The target was bis(5'-nucleosyl)-tetraphosphatase [asymmetrical] from the DPANN group.

Target sequence: MIHEKSCGIVVYRAAGEQRLYLLLHYEEGHWDFTKGHVEKNESESQTALREAQEETGLEDLELRSNFHEHLEYKYVRNNQKCHKDVFFFIGKTKTENIQLSDEHIGYLWLPYAKARERLTFENAKEILDKADQFLSNKRK

Starting binder: QKEKITAEELIEELKKIKNPNRRHYILLEAYKEGRLTKEEAEEVLKKIFGEEYEFEDLKNSPH

Modelled complex:
């Protein structure tokens, strides 16, 4: 069994009184957050920020402290069993315009309910729920 | 409404696609659109990805 680790960011911005989440439309067809594999000598936050910058062009992401969520699942690659761990942060940007990498065919800024509906995978919806609950906590 | 598709038909279609993430997405969407049952989707999942897979694994992002 092969073990893999990825890190990603639930990216949001303020639009007046509303909070909008960034969803990426991947070339394979699905909608998801930014994420990618940990590279040699990277921390989780370094991975998450690097992947987000590569996939979105965002250079002003500010990670929120005290949000660090974990998913795990299994899949098969090259006829080998894999166990994958994915860790998510929350990051705030003031930038609306996204510069997509070649992996992506579009993006949307959506409020929570619409973002949840648009996300393809249930585990991504679960992460969004936790992020929205965290950000909706009246503590700053 | 989208037309039904058998597990066998979808398996043959997916075998023509090299990208496993694309295979996964197509299977998930076919199920969500009601083109095959949960049992049929699990059959496709096991045949394409491996017998150890369960239907709930279809929910996970492959990357």
């Amino acid at each position: 069994m092969i073990h893999e680790k990825s890190c990603g960011i639930v990216v949001y911005r303020a639009a007046g009184e509303q909070r909008l989440y960034l969803l990426l439309h991947y070339e394979e067809g699905h909608w998801d957050f930014t994420k990618g594999h940990v590279e040699k000598n990277e921390s989780e936050s370094q991975t998450a920020l690097r992947e987000a910058q590569e996939e979105t062009g965002l250079e002003d992401l500010e990670l929120r402290s005290n949000f660090h969520e974990h998913l795990e699942y299994k899949y098969v690659r090259n006829n080998q069993k894999c166990h994958k761990d994915v860790f998510f942060f929350i990051g705030k940007t003031k930038t609306e315009n996204i510069q997509l990498s070649d992996e992506h065919i579009g993006y949307l800024w959506l409020p929570y309910a619409k973002a949840r509906e648009r996300l393809t995978f249930e585990n991504a919806k679960e992460i969004l729920d936790k992020a929205d609950q965290f950000l909706s906590n009246k503590r700053k | 409404q989208k037309e039904k598709i058998t597990a066998e038909e979808l398996i043959e279609e997916l075998k023509k696609i090299k990208n496993p993430n694309r295979r996964h997405y197509i299977l998930l969407e076919a199920y969500k659109e009601g083109r095959l049952t949960k049992e049929e989707a699990e059959e496709v999942l096991k045949k394409i990805f491996g017998e150890e897979y369960e239907f709930e694994d279809l929910k996970n992002s492959p990357h």

Every structure and outcome here was predicted by computation, and no binding was measured.

## Mutant 1: D57S

D57S was predicted to destabilize the complex. Binder D57, in helix 4, had no consistent contact with the target, yet with serine there the binder could not be placed reliably. The contacts did not explain this, and the starting design remained the incumbent.

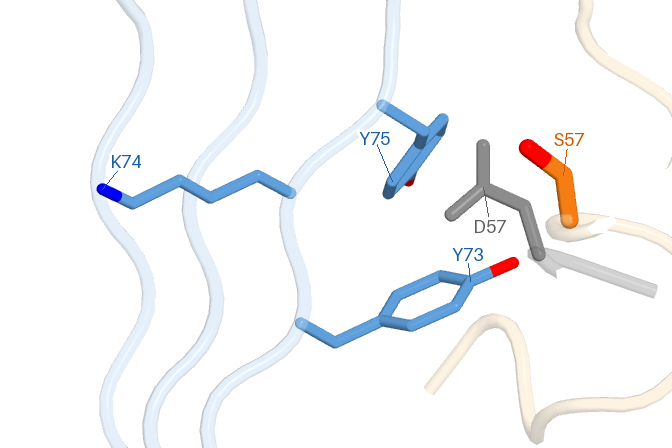
D57S near target Y73, K74 and Y75, with the old side chain gray, the new one orange and target residues blue. Dashes in these pictures mark polar contacts in a single prediction; the text follows the consensus of the predictions, so the two can differ.

## Mutant 2: F49Y/H63Y

The prediction for F49Y/H63Y was a less stable complex. Binder F49 in helix 3 had only grazed target V76, while the backbone of the terminal H63 had hydrogen-bonded to target K35, Y73 and K84. The mutant's position was uncertain, so neither tyrosine could be singled out.

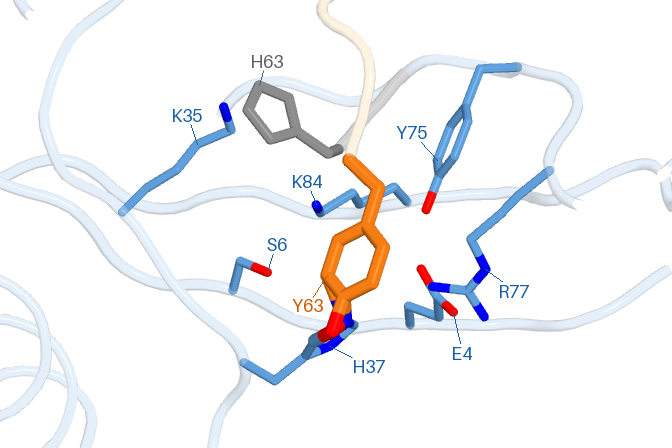
H63Y with target K35, H37, Y75, R77 and K84.

## Mutant 3: N21G/E52M

N21G/E52M was predicted to stabilize the complex. Glycine in helix 2 gave up most of the contact between binder N21 and target E28, and binder N19 lost its hydrogen bond to that glutamate. In the loop at position 52, methionine lay against target V76 and K81, as glutamate had. Its nonpolar chain may have suited the valine and the lysine's hydrocarbon stem better, though neither mutation was tested alone. This became the incumbent.

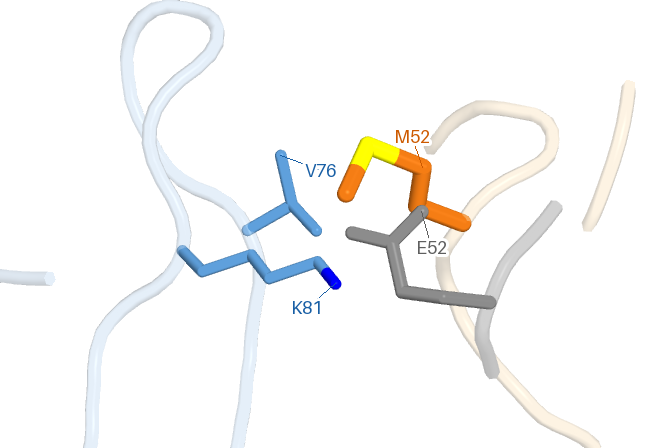
E52M beside target V76 and K81.

## Mutant 4: R22H/E29D

R22H/E29D was predicted to destabilize the complex strongly. In helix 2, binder R22 had rested against target E28 and hydrogen-bonded to its backbone, whereas binder E29 only brushed target T120. No dependable arrangement emerged. Histidine may have lacked arginine's reach, but the aspartate could also have contributed.

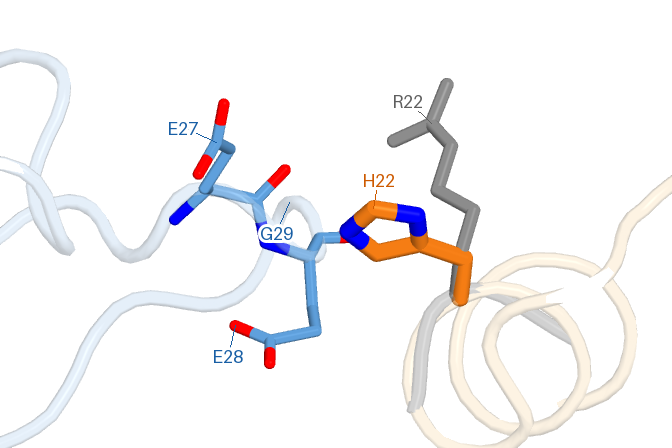
R22H overlaid on the earlier pose, with target E27, E28 and G29.

## Mutant 5: G21N/K32L

A large destabilization was predicted for G21N/K32L, and the binder's placement became uncertain. Binder G21 had scarcely met target E28, but K32, also in helix 2, had hydrogen-bonded to the backbone of target T120. Leucine's side chain cannot make that bond. Since the starting design had accommodated N21, K32L was the likelier cause.

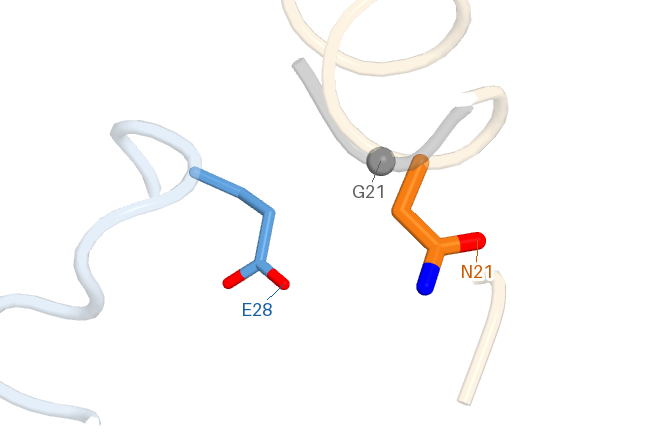
G21N next to target E28.

## Mutant 6: L58E/P62L

With L58E/P62L, the complex was predicted to be far less stable, and its geometry was unresolved. Binder L58 in helix 4 had no lasting target contact, while P62 in the tail loop had leaned on target F121. Losing proline's rigidity could have loosened the tail, or the new charge could have disturbed the helix.

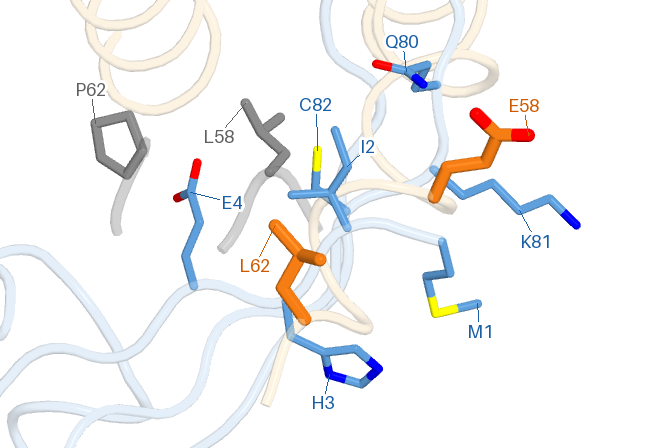
P62L and L58E overlaid on the earlier pose, with target M1 to E4 and Q80 to C82.

## Mutant 7: N19T/S61Y

N19T/S61Y was predicted to destabilize the complex. Both mutations fell in binder loops: position 19 still only skimmed target E28, and position 61 still lay against target F121. Binder H24 and K59 gained contact with target F121 and E122, respectively. However, binder K32 lost its bond to the backbone of target T120, and binder N60 left target Y73. The bulky tyrosine may have shifted its neighbors.

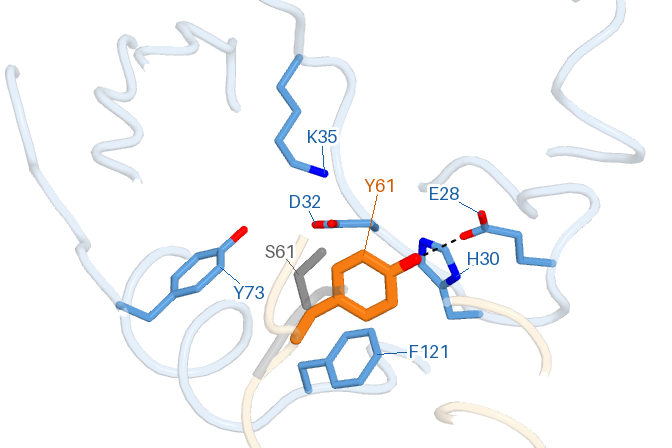
S61Y among target E28, H30, D32, K35, Y73 and F121.

## Mutant 8: L45Y/K59L

For L45Y/K59L, the prediction was a more stable complex. Binder position 45 in helix 3 made no regular target contact before or after. In helix 4, K59 had only grazed target F121 and E122, whereas L59 settled against E122 and formed a backbone-to-backbone hydrogen bond with it.

Binder N60 left target Y73 and bonded to the backbone of target N123, the backbone of binder S61 also bonded to N123, and binder Y53 reached target K74. Leucine may have seated the tail better, although an indirect effect of Y45 remained possible. Both mutations entered the incumbent.

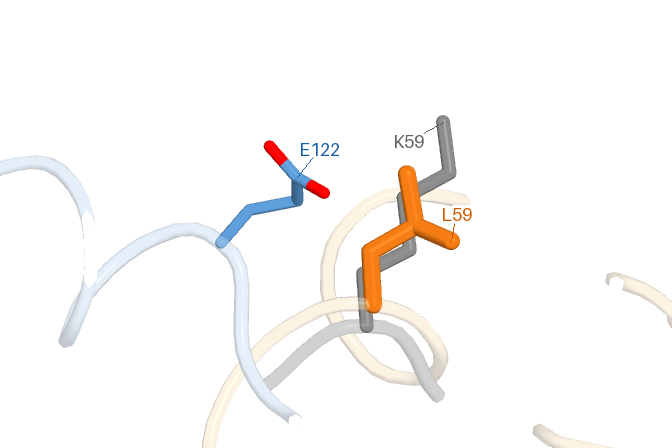
K59L beside target E122.

## Mutant 9: G21H/L28I

G21H/L28I was predicted to destabilize the complex markedly. In helix 2, binder H21 made fuller contact with target E28, and I28 touched target F121 as leucine had. The backbone of binder H63 even gained a bond to target Y73. These contacts did not account for the loss, though isoleucine's branching near the backbone may have suited the helix poorly.

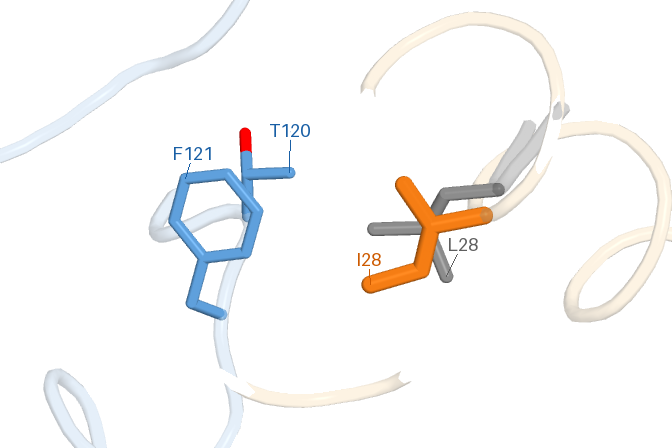
L28I with target T120 and F121.

## Mutant 10: Y25G

On its own, Y25G was predicted to destabilize the complex severely, leaving no trustworthy placement. From helix 2, binder Y25 had covered target E28, G29, H30 and T120 and hydrogen-bonded to the backbone of G29. Glycine removed both ring and hydroxyl, and probably made the helix more flexible too.

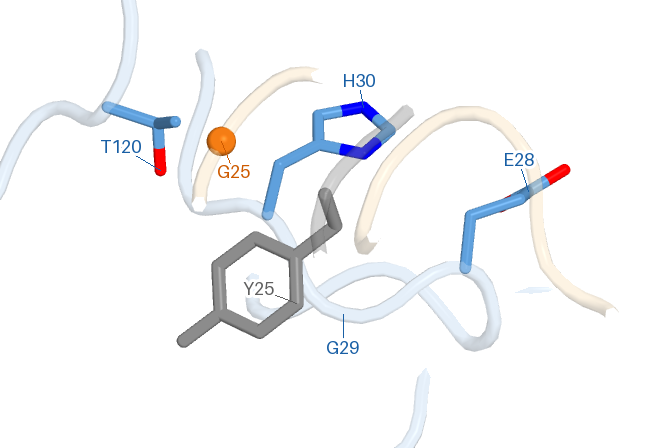
Y25G with target E28, G29, H30 and T120.

## Mutant 11: R22E/L28Y

The complex was predicted to be strongly destabilized by R22E/L28Y. Binder E22 lost arginine's bond to the backbone of target E28 and hardly touched that residue, plausibly because like charges repel. Binder Y28 kept leucine's contact with target F121 and bonded to the backbone of target T120, while binder K32 lost its own bond there. Binder N60 and S61 also lost their bonds to target N123. New contacts elsewhere, including binder F49 with target V76, did not appear to compensate.

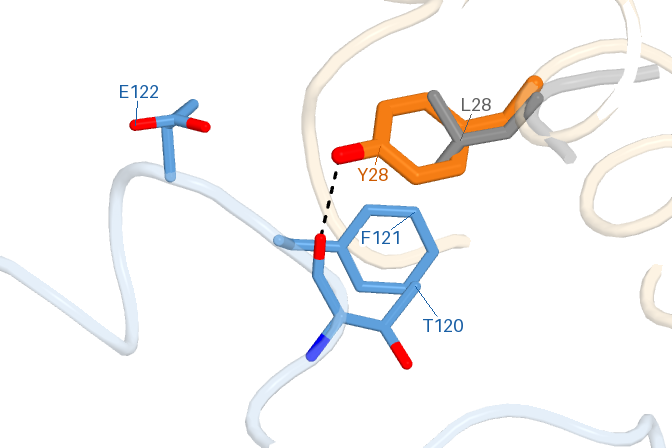
L28Y near target T120, F121 and E122.

## Mutant 12: D57N/P62Y

D57N/P62Y gave a large predicted destabilization, with no clear binding arrangement. Binder D57 had lightly touched target K74, and P62 had rested on target F121. Removing a negative charge near lysine or replacing the compact proline could each have mattered.

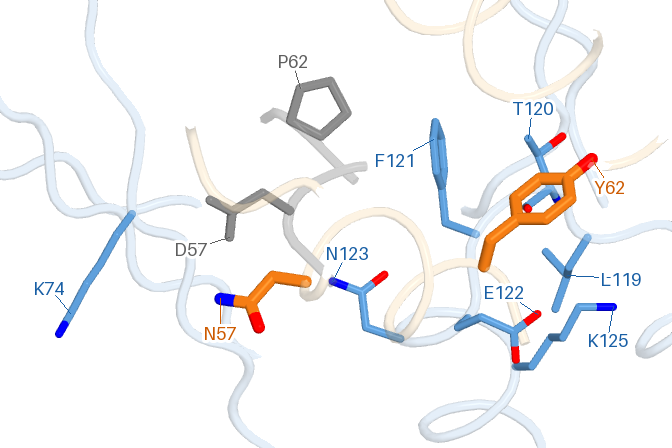
P62Y and D57N overlaid on the earlier pose, with target K74, L119 to N123 and K125.

## Mutant 13: R22N/L59N

R22N/L59N was predicted to leave the complex much less stable. Binder R22 and L59 had lain against target E28 and E122, respectively, each bonding to its partner's backbone. With short, polar asparagines at both sites, the binder could not be positioned with confidence. Either may have been too short to preserve the fit.

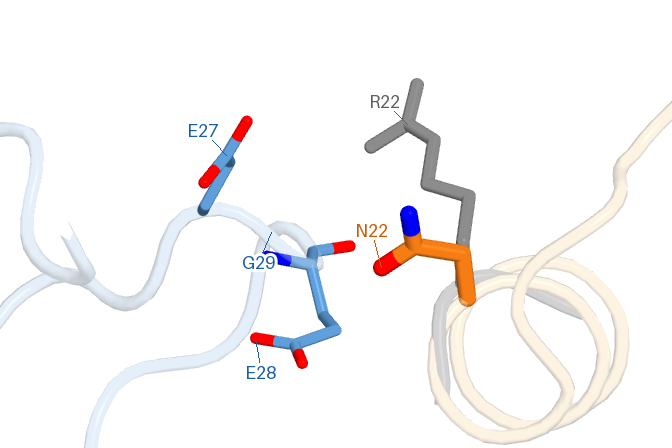
R22N overlaid on the earlier pose, with target E27, E28 and G29.

## Mutant 14: S61P

S61P was predicted to destabilize the complex substantially. Proline kept serine's contacts with target Y73 and F121 but lost the backbone hydrogen bond to target N123. Binder L59 and N60 also lost their bonds to target E122 and N123, although N60 gained contact with target Y73 and binder H63 bonded to target H30. Proline has no backbone NH and restricts the chain, which probably reshaped the tail.

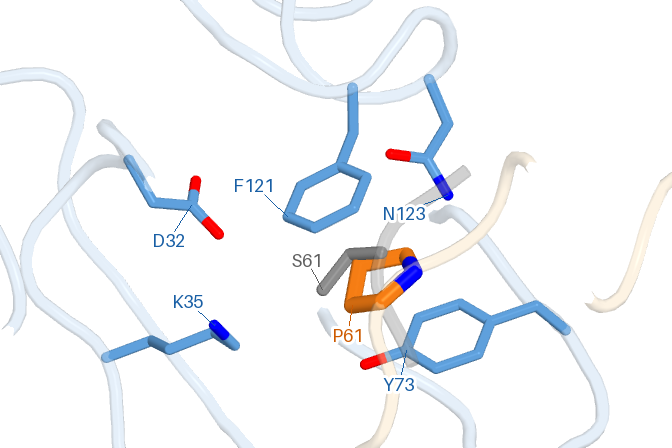
S61P among target D32, K35, Y73, F121 and N123.

## Mutant 15: L59A

A sharp drop in stability was predicted for L59A, and the binder's position became doubtful. Binder L59 had nestled against target E122 and bonded to it backbone to backbone. Alanine could in principle make the same bond, so a longer side chain probably helped hold this segment in place.

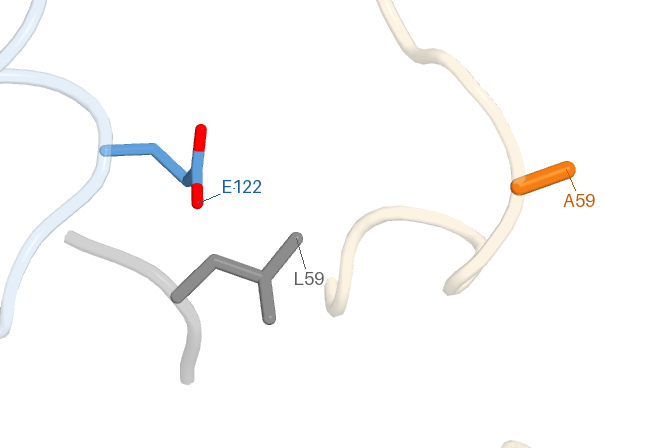
L59A overlaid on the earlier pose, beside target E122.

## Mutant 16: N60V/S61F

N60V/S61F was predicted to destabilize the complex greatly, and no reliable structure resulted. Both binder loop residues had hydrogen-bonded to target N123, with S61 also touching target Y73 and F121. Valine lacks asparagine's polar group, and phenylalanine may have crowded the site, as tyrosine might have in mutant 7.

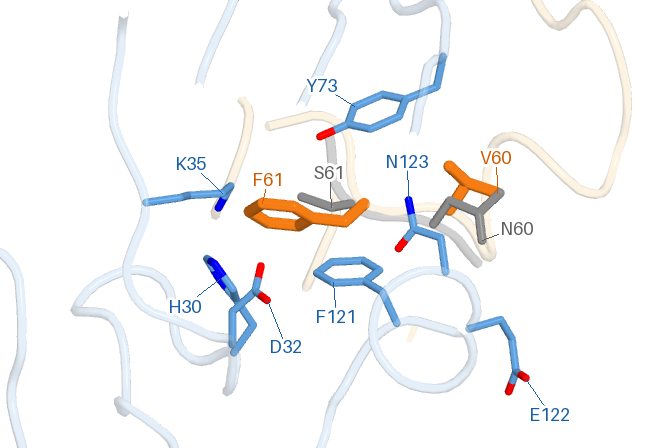
S61F and N60V with target H30, D32, K35, Y73 and F121 to N123.

## Mutant 17: Y25E/N60H

For Y25E/N60H, the predicted destabilization was again large, and the pose uncertain. Glutamate replaced the binder's broad tyrosine ring with a negative charge near target E28, while histidine replaced the amide that had bonded to the backbone of target N123. Mutant 10 suggested that losing Y25 could have been enough.

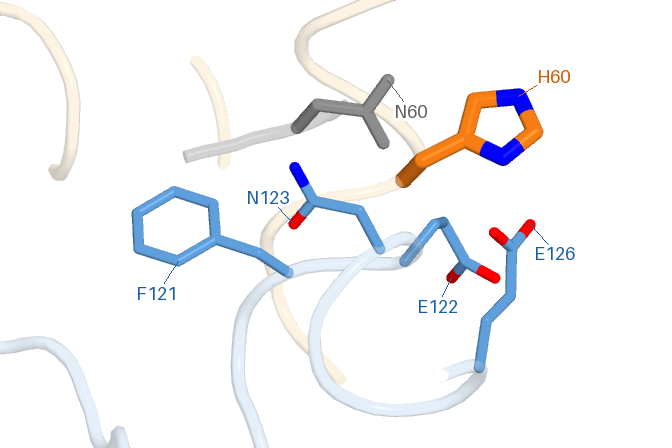
N60H overlaid on the earlier pose, with target F121, E122, N123 and E126.

## Mutant 18: Y53A

Y53A was predicted to stabilize the complex. Binder Y53, in a loop, had spread across target K74, Y75, V76 and K81, whereas alanine only grazed V76. Its neighbors took over: binder F49 met target V76, M52 reached target N79, and E54 formed a salt bridge with target K81. Binder L59 and N60 lost their bonds to target E122 and N123. Removing the ring apparently let the binder settle differently, and this mutant became the incumbent.

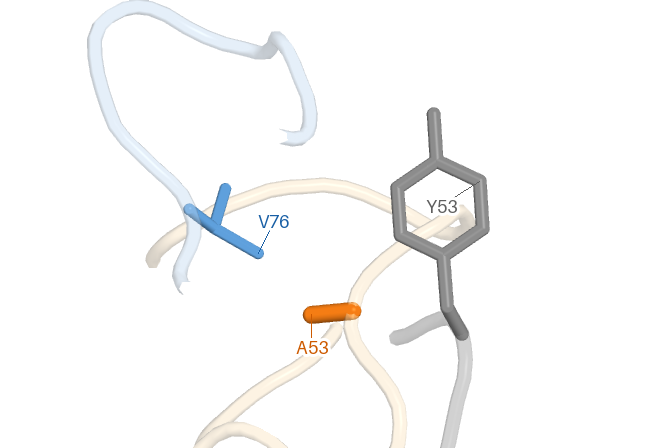
Y53A near target V76, with the old binder overlaid on the new pose.

## Mutant 19: Y25W/E54R

Y25W/E54R was predicted to destabilize the complex considerably. Binder W25 covered target E28, G29 and H30 and reached T120, but lost tyrosine's bond to the G29 backbone. Binder R54 lost the salt bridge and hardly touched target K81, consistent with charge repulsion. Binder R22 and H63 also lost their bonds to target E28, and a new backbone bond between binder F49 and target N79 seemed insufficient compensation.

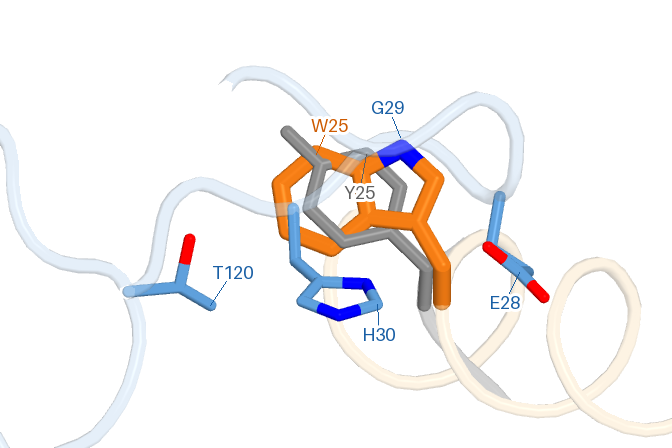
Y25W with target E28, G29, H30 and T120.

## What the predictions favored

The best design was mutant 18, carrying N21G/L45Y/E52M/Y53A/K59L. Its complex was confidently modelled and predicted to be far more stable than the starting one.

Final binder: QKEKITAEELIEELKKIKNPGRRHYILLEAYKEGRLTKEEAEEVYKKIFGEMAEFEDLLNSPH

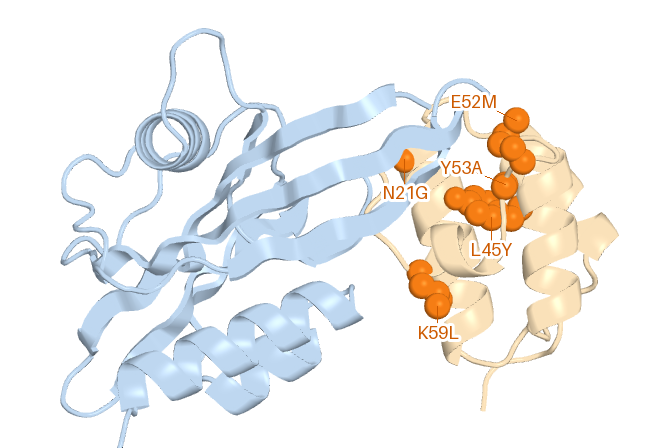
The whole final complex, with the target pale blue, the binder pale orange and side chains that differ from the start as orange spheres.

On binder helix 2, the predictions favored tyrosine at 25 against target E28, G29 and H30, with its hydrogen bond to the G29 backbone. They also favored long, positive R22 and K32 reaching the backbones of target E28 and T120, and nonpolar L28 against target F121, though these were tested only in paired mutations.

Along target V76 to K81, they favored nonpolar F49 and M52 on the binder, a small residue at 53, and acidic E54 and D57 paired with K81. Toward the tail, leucine at 59 was preferred to alanine, alongside polar N60 bonding to the backbone of target K74, small S61 against target Y73 and F121, and compact P62 against target H30 and F121. Binder H63 completed the interface by bonding to target E28, Y73 and K84.

The predictions disfavored replacing binder Y25, putting proline or a large ring at 61, and placing like charges opposite target E28 or K81. Extra contact was a poor guide, since several mutants gained it yet were predicted to destabilize the complex.